Side-chain swaps in a nanobody modelled against gamma-glutamylcyclotransferase

The target was gamma-glutamylcyclotransferase from Adonisia turfae: MIHGNSEQFYYFAYGSCMCPVDLKRSLRENTHPYVIGPAQLKGYRLGFFRYSRRRQCGVLDIMHTPGATVHGVLYSLPWHLSALLDHREEGYVHHPVTIECRGKTFSNTRTYTVLEKLGHEHAPSDWYFDVVMRGALTCGLPESYCWQLFAHMHGLQLQQQQAA

The starting nanobody, numbered sequentially along its chain, was: EVQLVESGGGLVQAGGSLRLFCAASGFTLSDYNMAWLRQAPGKRREWVALITSSGRALYADSVKDRFTISRDNAKNTVSLQMNSLKPEDTAIYFCARETPDNGTLWGQGTQVTVSS

Predicted complex (target, then binder):
């Protein structure tokens, strides 16, 4: 059980923050050195359970779901970035989780979840779709999960088009 | 029977261009999301480009603005135009389709070698 200390905390990203380039814009420094690697959160499923008024689209969240697994990116972040990350994640709250990464277990890892979840998923925008897939592909999430993530987002966009 | 056959690989000098083709048989390619992946010696297979059934394309950062994935529904093919090639693009390139069980249908691959 690996956990944070007085100098750094662990952060699990499963949405747009999986892309270190996009995260750099919010944290105002290069985030590549802080990437630990692809990681897993067991017992949760991924879903578009939040509508972002600023982005005018569905954005990612997680929901406790026994037997399911969320893949994402594990970061080791210095504490001076904590407030900037909280600003980036406005509308979400801290949620401590246990993360598996490269055969090691990281306890009390920070992630963010939505306070009020939608009853039905909202589709992402093309921009949000692209950022999430860039993060997943660049950071080397498992191939089958990348297909699943792609199909999930694409399916939501098609459903929204047909309903219009 | 469902098949993917890649072609168009070869030896090319750095800065050059190459176009890969993937012919699909046994299914209608436009009904599926399709991808190109590559594997260099000693490295794990990585995503290169992906095209949705609706025609939307996505690219890995390492190839963005240099590679273009496209689809020809009349010929039931997907292609990868590779421009400004670098030695690090040297790999076996695979065409891929998702299967219903979240697996991947693969072609046999085509070798691309970029010399300096």
């Amino acid at each position: 059980m690996i956990h944070g200390n007085s100098e750094q905390f662990y952060y699990f990203a499963y949405g747009s923050c999986m892309c270190p380039v996009d995260l750099k814009r919010s944290l105002r420094e290069n985030t590549h050195p802080y990437v630990i690697g692809p990681a897993q959160l067991k017992g949760y499923r991924l879903g578009f359970f939040r509508y972002s008024r600023r982005r005018q689209c569905g954005v990612l969240d997680i929901m406790h779901t026994p037997g399911a697994t969320v893949h994402g990116v594990l970061y080791s972040l210095p504490w001076h970035l904590s407030a900037l990350l909280d600003h980036r994640e406005e509308g979400y709250v801290h949620h401590p989780v246990t993360i598996e990464c490269r055969g090691k277990t990281f306890s009390n890892t920070r992630t963010y979840t939505v306070l009020e979840k939608l009853g039905h998923e909202h589709a992402p925008s093309d921009w949000y779709f692209d950022v999430v897939m860039r993060g997943a592909l660049t950071c080397g999430l498992p191939e089958s999960y990348c297909w699943q993530l792609f199909a999930h987002m694409h399916g939501l966009q098609l459903q929204q088009q047909q309903a219009a | 029977e469902v098949q993917l056959v890649e072609s168009g690989g070869g030896l090319v000098q750095a800065g050059g261009s190459l176009r890969l083709f993937c012919a699909a048989s046994g299914f209608t390619l436009s009904d599926y999301n399709m991808a190109w992946l590559r594997q260099a010696p000693g490295k794990r297979r990585e995503w290169v480009a992906l095209i949705t059934s609706s025609g939307r394309a996505l690219y890995a950062d390492s190839v963005k603005d240099r590679f273009t994935i496209s689809r020809d529904n009349a010929k039931n093919t997907v292609s990868l135009q590779m421009n400004s090639l670098k030695p690090e693009d040297t790999a076996i390139y695979f065409c891929a389709r998702e299967t219903p069980d979240n697996g991947t249908l693969w072609g046999q691959g085509t070798q691309v070698t970029v010399s300096s």

No affinities were measured; every structure and outcome below is a prediction.

(1) The first round, Ser53→Phe + Leu58→Arg + Glu98→Asp, was strongly disfavored by the calculation relative to the template, the best design so far. No reliable binding mode emerged. In the template, CDR2 Leu58 lay against target Phe129, Asp130, Met133 and Phe150, Ser53 hydrogen-bonded to target His154, and CDR3 Glu98 met target Trp147. Arginine probably suited the largely nonpolar surroundings of position 58 poorly.

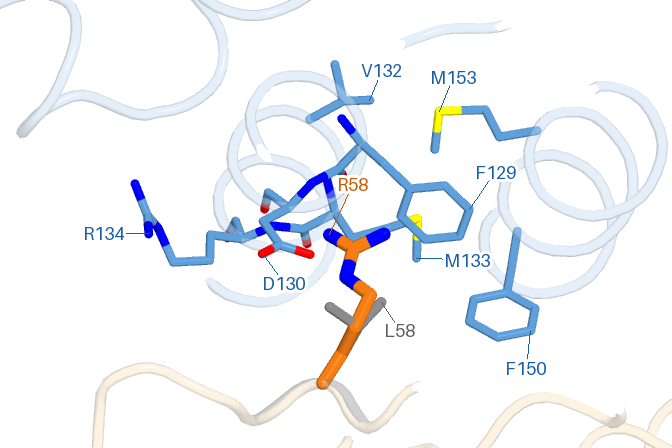
Leu58→Arg, overlaid on the template pose near target Phe129, Met133 and Phe150, with the old side chain gray, the new orange and target residues blue. Here and below, any dashes link polar atoms that lie close in one sampled model; some don't hold up in repeat predictions, and the text doesn't count them.

(2) Leu50→Tyr + Arg56→Asn + Leu58→Phe had a large negative predicted effect, and the complex could not be modelled with confidence. Binder Arg56 had formed salt bridges with target Asp126 and Asp130, which neutral asparagine cannot make. The new rings may also have crowded target Phe150, which both CDR2 leucines had touched.

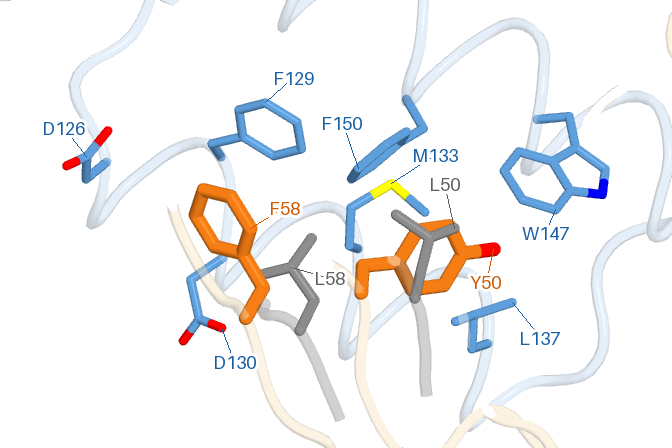
Leu58→Phe and Leu50→Tyr near target Phe129, Met133 and Phe150.

(3) Ser53→Lys + Leu58→Asp was computed to be highly unfavorable, with placement again uncertain. The swaps removed the hydroxyl that had bonded to target His154 and put a carboxylate where leucine had met target Met133 and Asp130, plausibly adding repulsion from the latter.

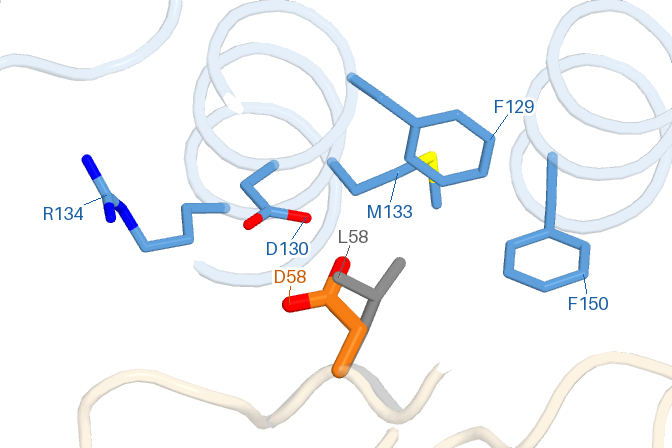
Leu58→Asp, overlaid on the template pose beside target Asp130, Met133 and Phe150.

(4) For Asn33→Asp + Leu50→Glu + Tyr59→His, the predicted effect was strongly negative. No dependable complex was obtained. CDR1 Asn33 had rested against target Trp147 and Phe150, and Leu50 against Phe150, while CDR2 Tyr59 only grazed target Arg134. Burying acids against aromatic rings would be expected to cost hydration with little return.

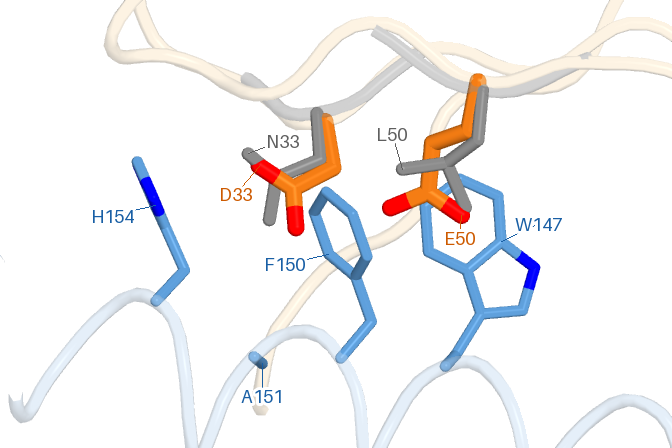
Asn33→Asp and Leu50→Glu, overlaid on the template pose near target Trp147 and Phe150.

(5) The calculation heavily disfavored Leu50→Lys + Thr52→Ile + Ser54→Arg and left its orientation unresolved. Within CDR2, Thr52 had contacted target Phe150 and His154, and Ser54 had brushed His154. A charge in place of Leu50 was a likely liability, although the bulkier side chains at 52 and 54 could have contributed.

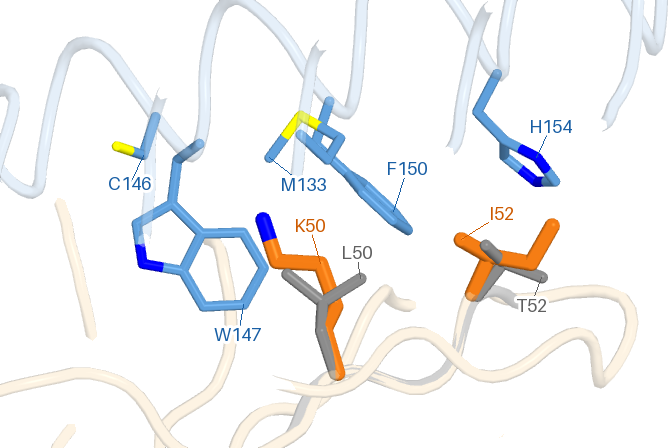
Leu50→Lys and Thr52→Ile, overlaid on the template pose near target Phe150 and His154.

(6) Asn33→Ser + Glu98→Gln + Thr104→Ser was computed to be unfavorable, and its docking was uncertain. All three original residues had touched target Trp147, CDR3 Thr104 through a hydrogen bond. Serine retains a hydroxyl, but the smaller side chains at 33 and 104 may have covered the indole less well.

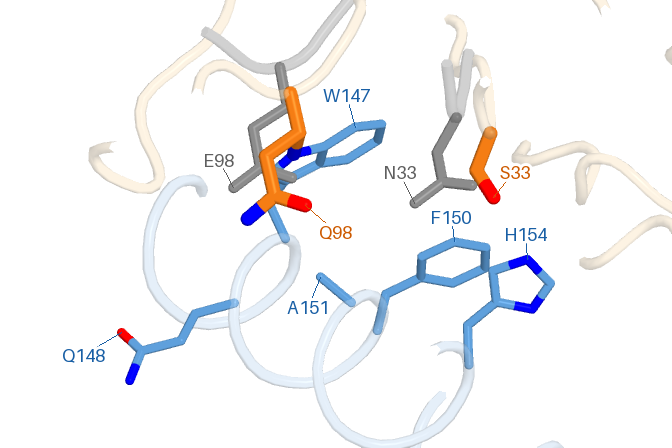
Glu98→Gln and Asn33→Ser near target Trp147 and Phe150.

(7) Ala35→Val + Leu50→Asp + Ser54→Phe was strongly disfavored by the calculation, yielding no trustworthy model of binding. CDR1 Ala35 had sat directly against target Trp147, perhaps with no room for valine. Aspartate at 50 also replaced a nonpolar neighbor of target Phe150 with a charge.

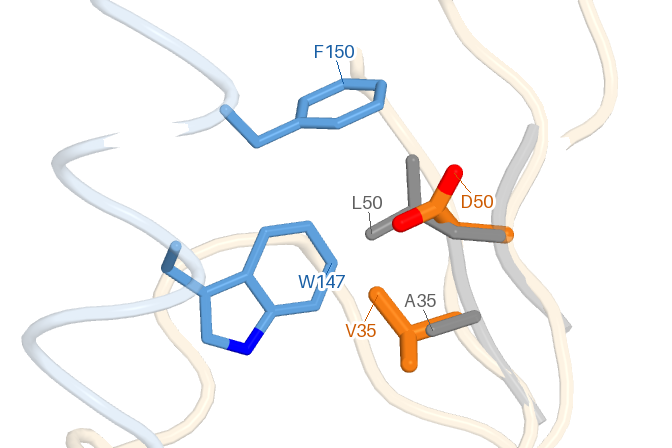
Leu50→Asp and Ala35→Val, overlaid on the template pose beside target Trp147 and Phe150.

(8) The predicted effect of Glu98→Gln + Asn102→Gln was positive, and this variant became the template. Binder Gln98 kept the contact with target Trp147 and added a hydrogen bond to its backbone. CDR3 Asn102 had skimmed target Ser144 and Gln148, whereas Gln102 made no persistent contact. The gain therefore probably arose at 98, where a neutral amide can donate a hydrogen bond and is easier to bury than a carboxylate. Its presence in round 6 suggested that the serines had caused that setback.

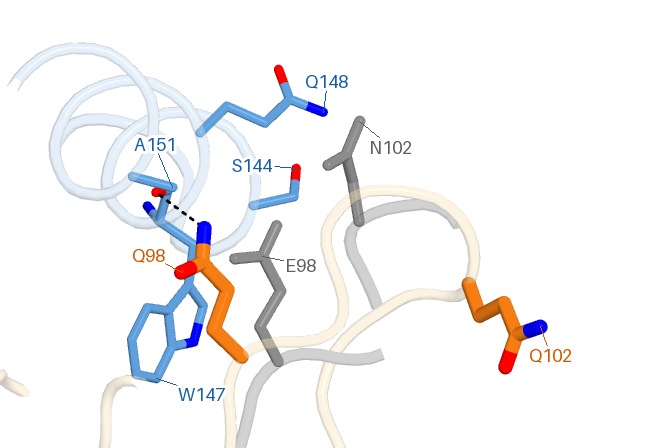
Glu98→Gln and Asn102→Gln near target Ser144, Trp147 and Gln148.

(9) Ile51→Val + Thr52→Arg + Arg97→Met was computed to be unfavorable. Binder Arg52 kept threonine's contact with target Phe150, reached Phe129, formed a salt bridge with Asp126 and hydrogen-bonded to His154 and Gln157. CDR2 Val51 lost a faint contact with Phe150, while CDR3 position 97 remained marginal to target Trp147. Elsewhere, binder Asp61 gained contact with target Thr138, but the binder's Ser53, Leu50 and Leu37 lost their links to target His154, Leu137 and Glu143, respectively. Those losses may have outweighed the gains, though the contacts alone did not settle the matter.

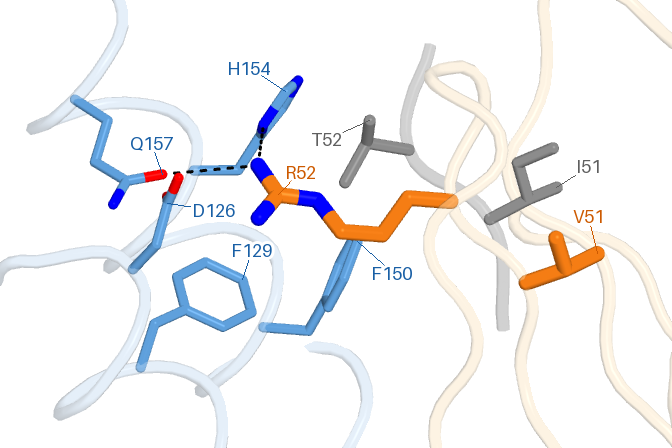
Thr52→Arg and Ile51→Val near target Asp126, Phe150, His154 and Gln157.

(10) A large negative effect was predicted for Ser54→Thr + Arg56→Trp + Leu58→Pro, and no convincing arrangement was found. Tryptophan could not replace the salt bridges to target Asp126 and Asp130. Proline probably covered target Met133 less well and may have distorted the binder's strand.

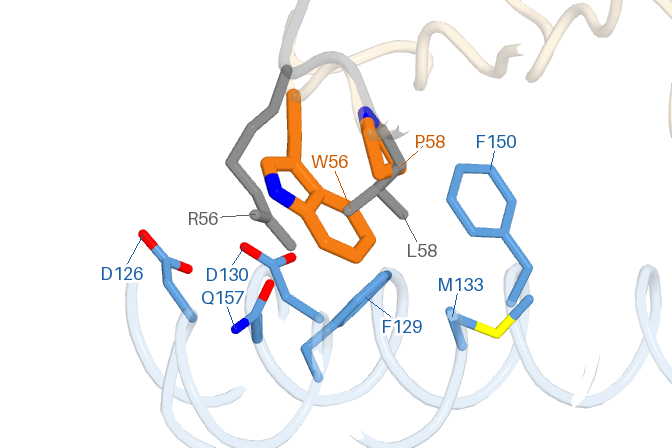
Arg56→Trp and Leu58→Pro, overlaid on the template pose near target Asp126, Asp130 and Met133.

(11) Asn33→Ala + Arg56→Ile + Thr104→Ala was computed to be very unfavorable, with the binding geometry left in doubt. The swaps removed the charge facing target Asp126 and Asp130 and the hydroxyl of the residue bonded to target Trp147, and shortened a neighbor of target Phe150. Any of these could have contributed.

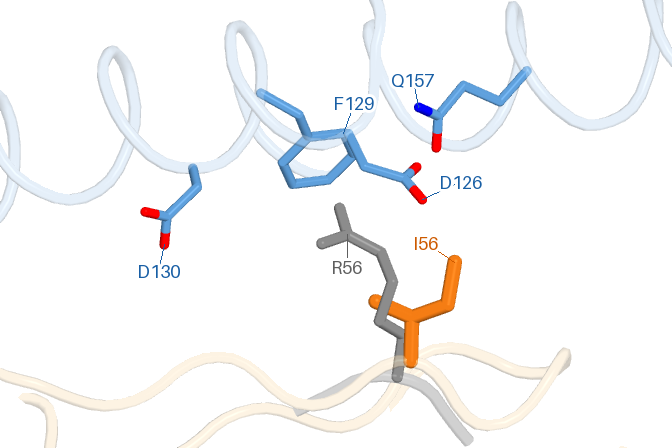
Arg56→Ile beside target Asp126, Phe129 and Asp130.

(12) The calculation strongly disfavored Leu50→Val + Thr52→Tyr + Leu58→Val, which had no well-defined position on the target. All three template residues had touched target Phe150, and Leu50 also reached target Leu137. The shorter, β-branched valines may have left gaps, while tyrosine may have been too large beside target His154.

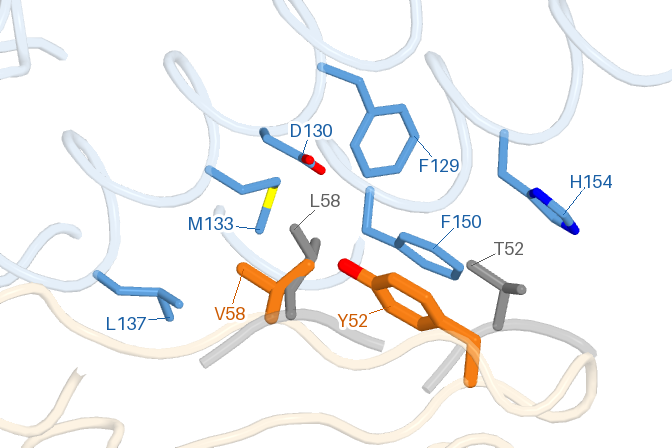
Leu58→Val and Thr52→Tyr near target Met133, Phe150 and His154.

(13) Arg56→Lys + Tyr59→Glu + Gln102→Asn was computed to be highly favorable and was carried forward as the template. Binder Lys56 preserved the salt bridges to target Asp126 and Asp130 and the contact with Phe129. Whereas Tyr59 had lacked a stable partner, Glu59 made a backbone hydrogen bond with target Arg134, and its negative charge may also have complemented that arginine. The restored Asn102 settled against target Ser144 and Gln148. Binder Thr104 gained a hydrogen bond to target Glu143, and Lys64 moved against Arg134. Meanwhile, binder Leu37 and Arg45 let go of Glu143, and Ser53 of target His154. No single swap could be credited.

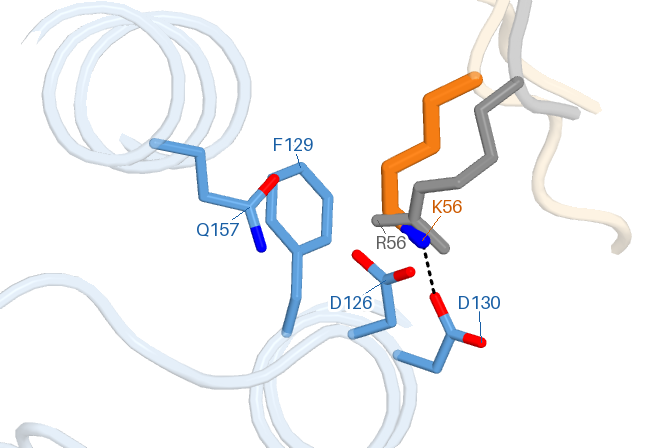
Arg56→Lys beside target Asp126, Phe129 and Asp130.

(14) For Asn102→Asp + Thr104→Ile, the predicted effect was negative. Binder Asp102 left target Ser144 and retained only a glancing contact with Gln148. Ile104, lacking a hydroxyl, lost the hydrogen bonds to target Glu143 and Trp147. Binder Arg45 regained its salt bridge with Glu143, and Ser53 took over from Ser54 as the partner of target His154, but these changes apparently did not compensate.

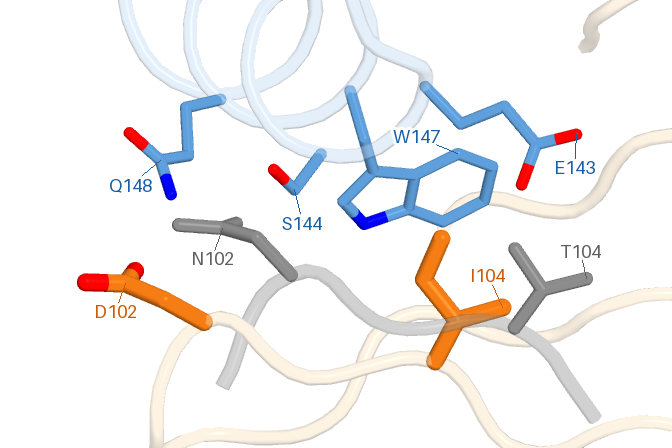
Asn102→Asp and Thr104→Ile near target Glu143, Ser144, Trp147 and Gln148.

(15) Thr52→Leu + Leu58→Tyr + Arg97→Asn was sharply disfavored by the calculation, and the model could not place it reliably. Binder Thr52 had adjoined target Phe150 and His154, and Leu58 target Asp130 and Met133, so larger replacements may have fitted poorly. Arg97 had scarcely reached target Trp147, although it might have supported CDR3.

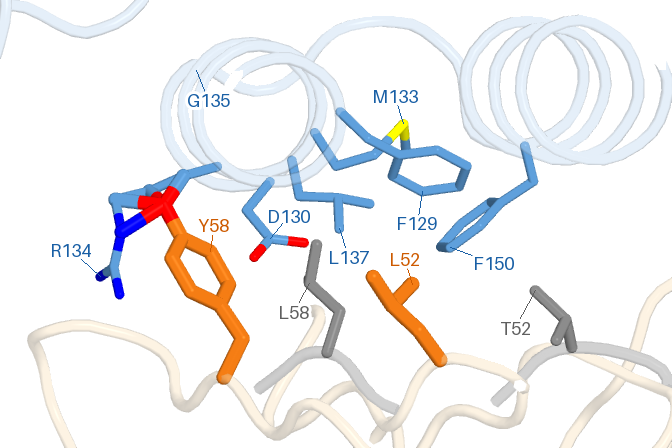
Leu58→Tyr and Thr52→Leu, overlaid on the template pose near target Met133 and Phe150.

The best design was that of round 13, which differed from the start by Arg56→Lys + Tyr59→Glu + Glu98→Gln. It was strongly favored over the start by the calculation, and its interface was predicted with confidence.

Its sequence was: EVQLVESGGGLVQAGGSLRLFCAASGFTLSDYNMAWLRQAPGKRREWVALITSSGKALEADSVKDRFTISRDNAKNTVSLQMNSLKPEDTAIYFCARQTPDNGTLWGQGTQVTVSS

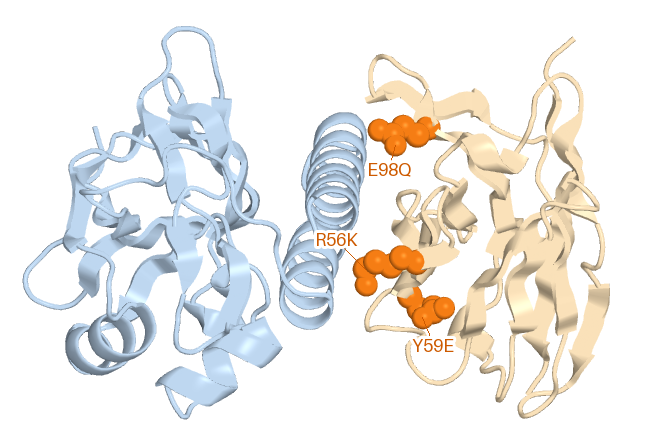
The final complex, with the target pale blue, the binder pale orange and the side chains that differ from the start as orange spheres.

Overall, the predictions favored a close, largely nonpolar fit to the target's helical surface around Met133, Leu137, Trp147 and Phe150. The binder supplied this through Ala35, Leu50, Leu58 and the untested framework residue Trp47, with compact, neutral Asn33 and Thr52 alongside. Around that center, they favored a positive side chain at 56 facing target Asp126 and Asp130, an acid at 59 near target Arg134, and a serine in CDR2 bonding to target His154. In CDR3, the preferred residues were neutral and polar: glutamine at 98 for the backbone of target Trp147, asparagine at 102 for target Ser144 and Gln148, and threonine at 104 for target Glu143 and Trp147.

Because swaps were always made in combination, these preferences remained inferences. The calculation disfavored every variant that changed the size or charge of Leu50 or Leu58, enlarged Thr52, neutralized position 56, or replaced Asn33 or Thr104.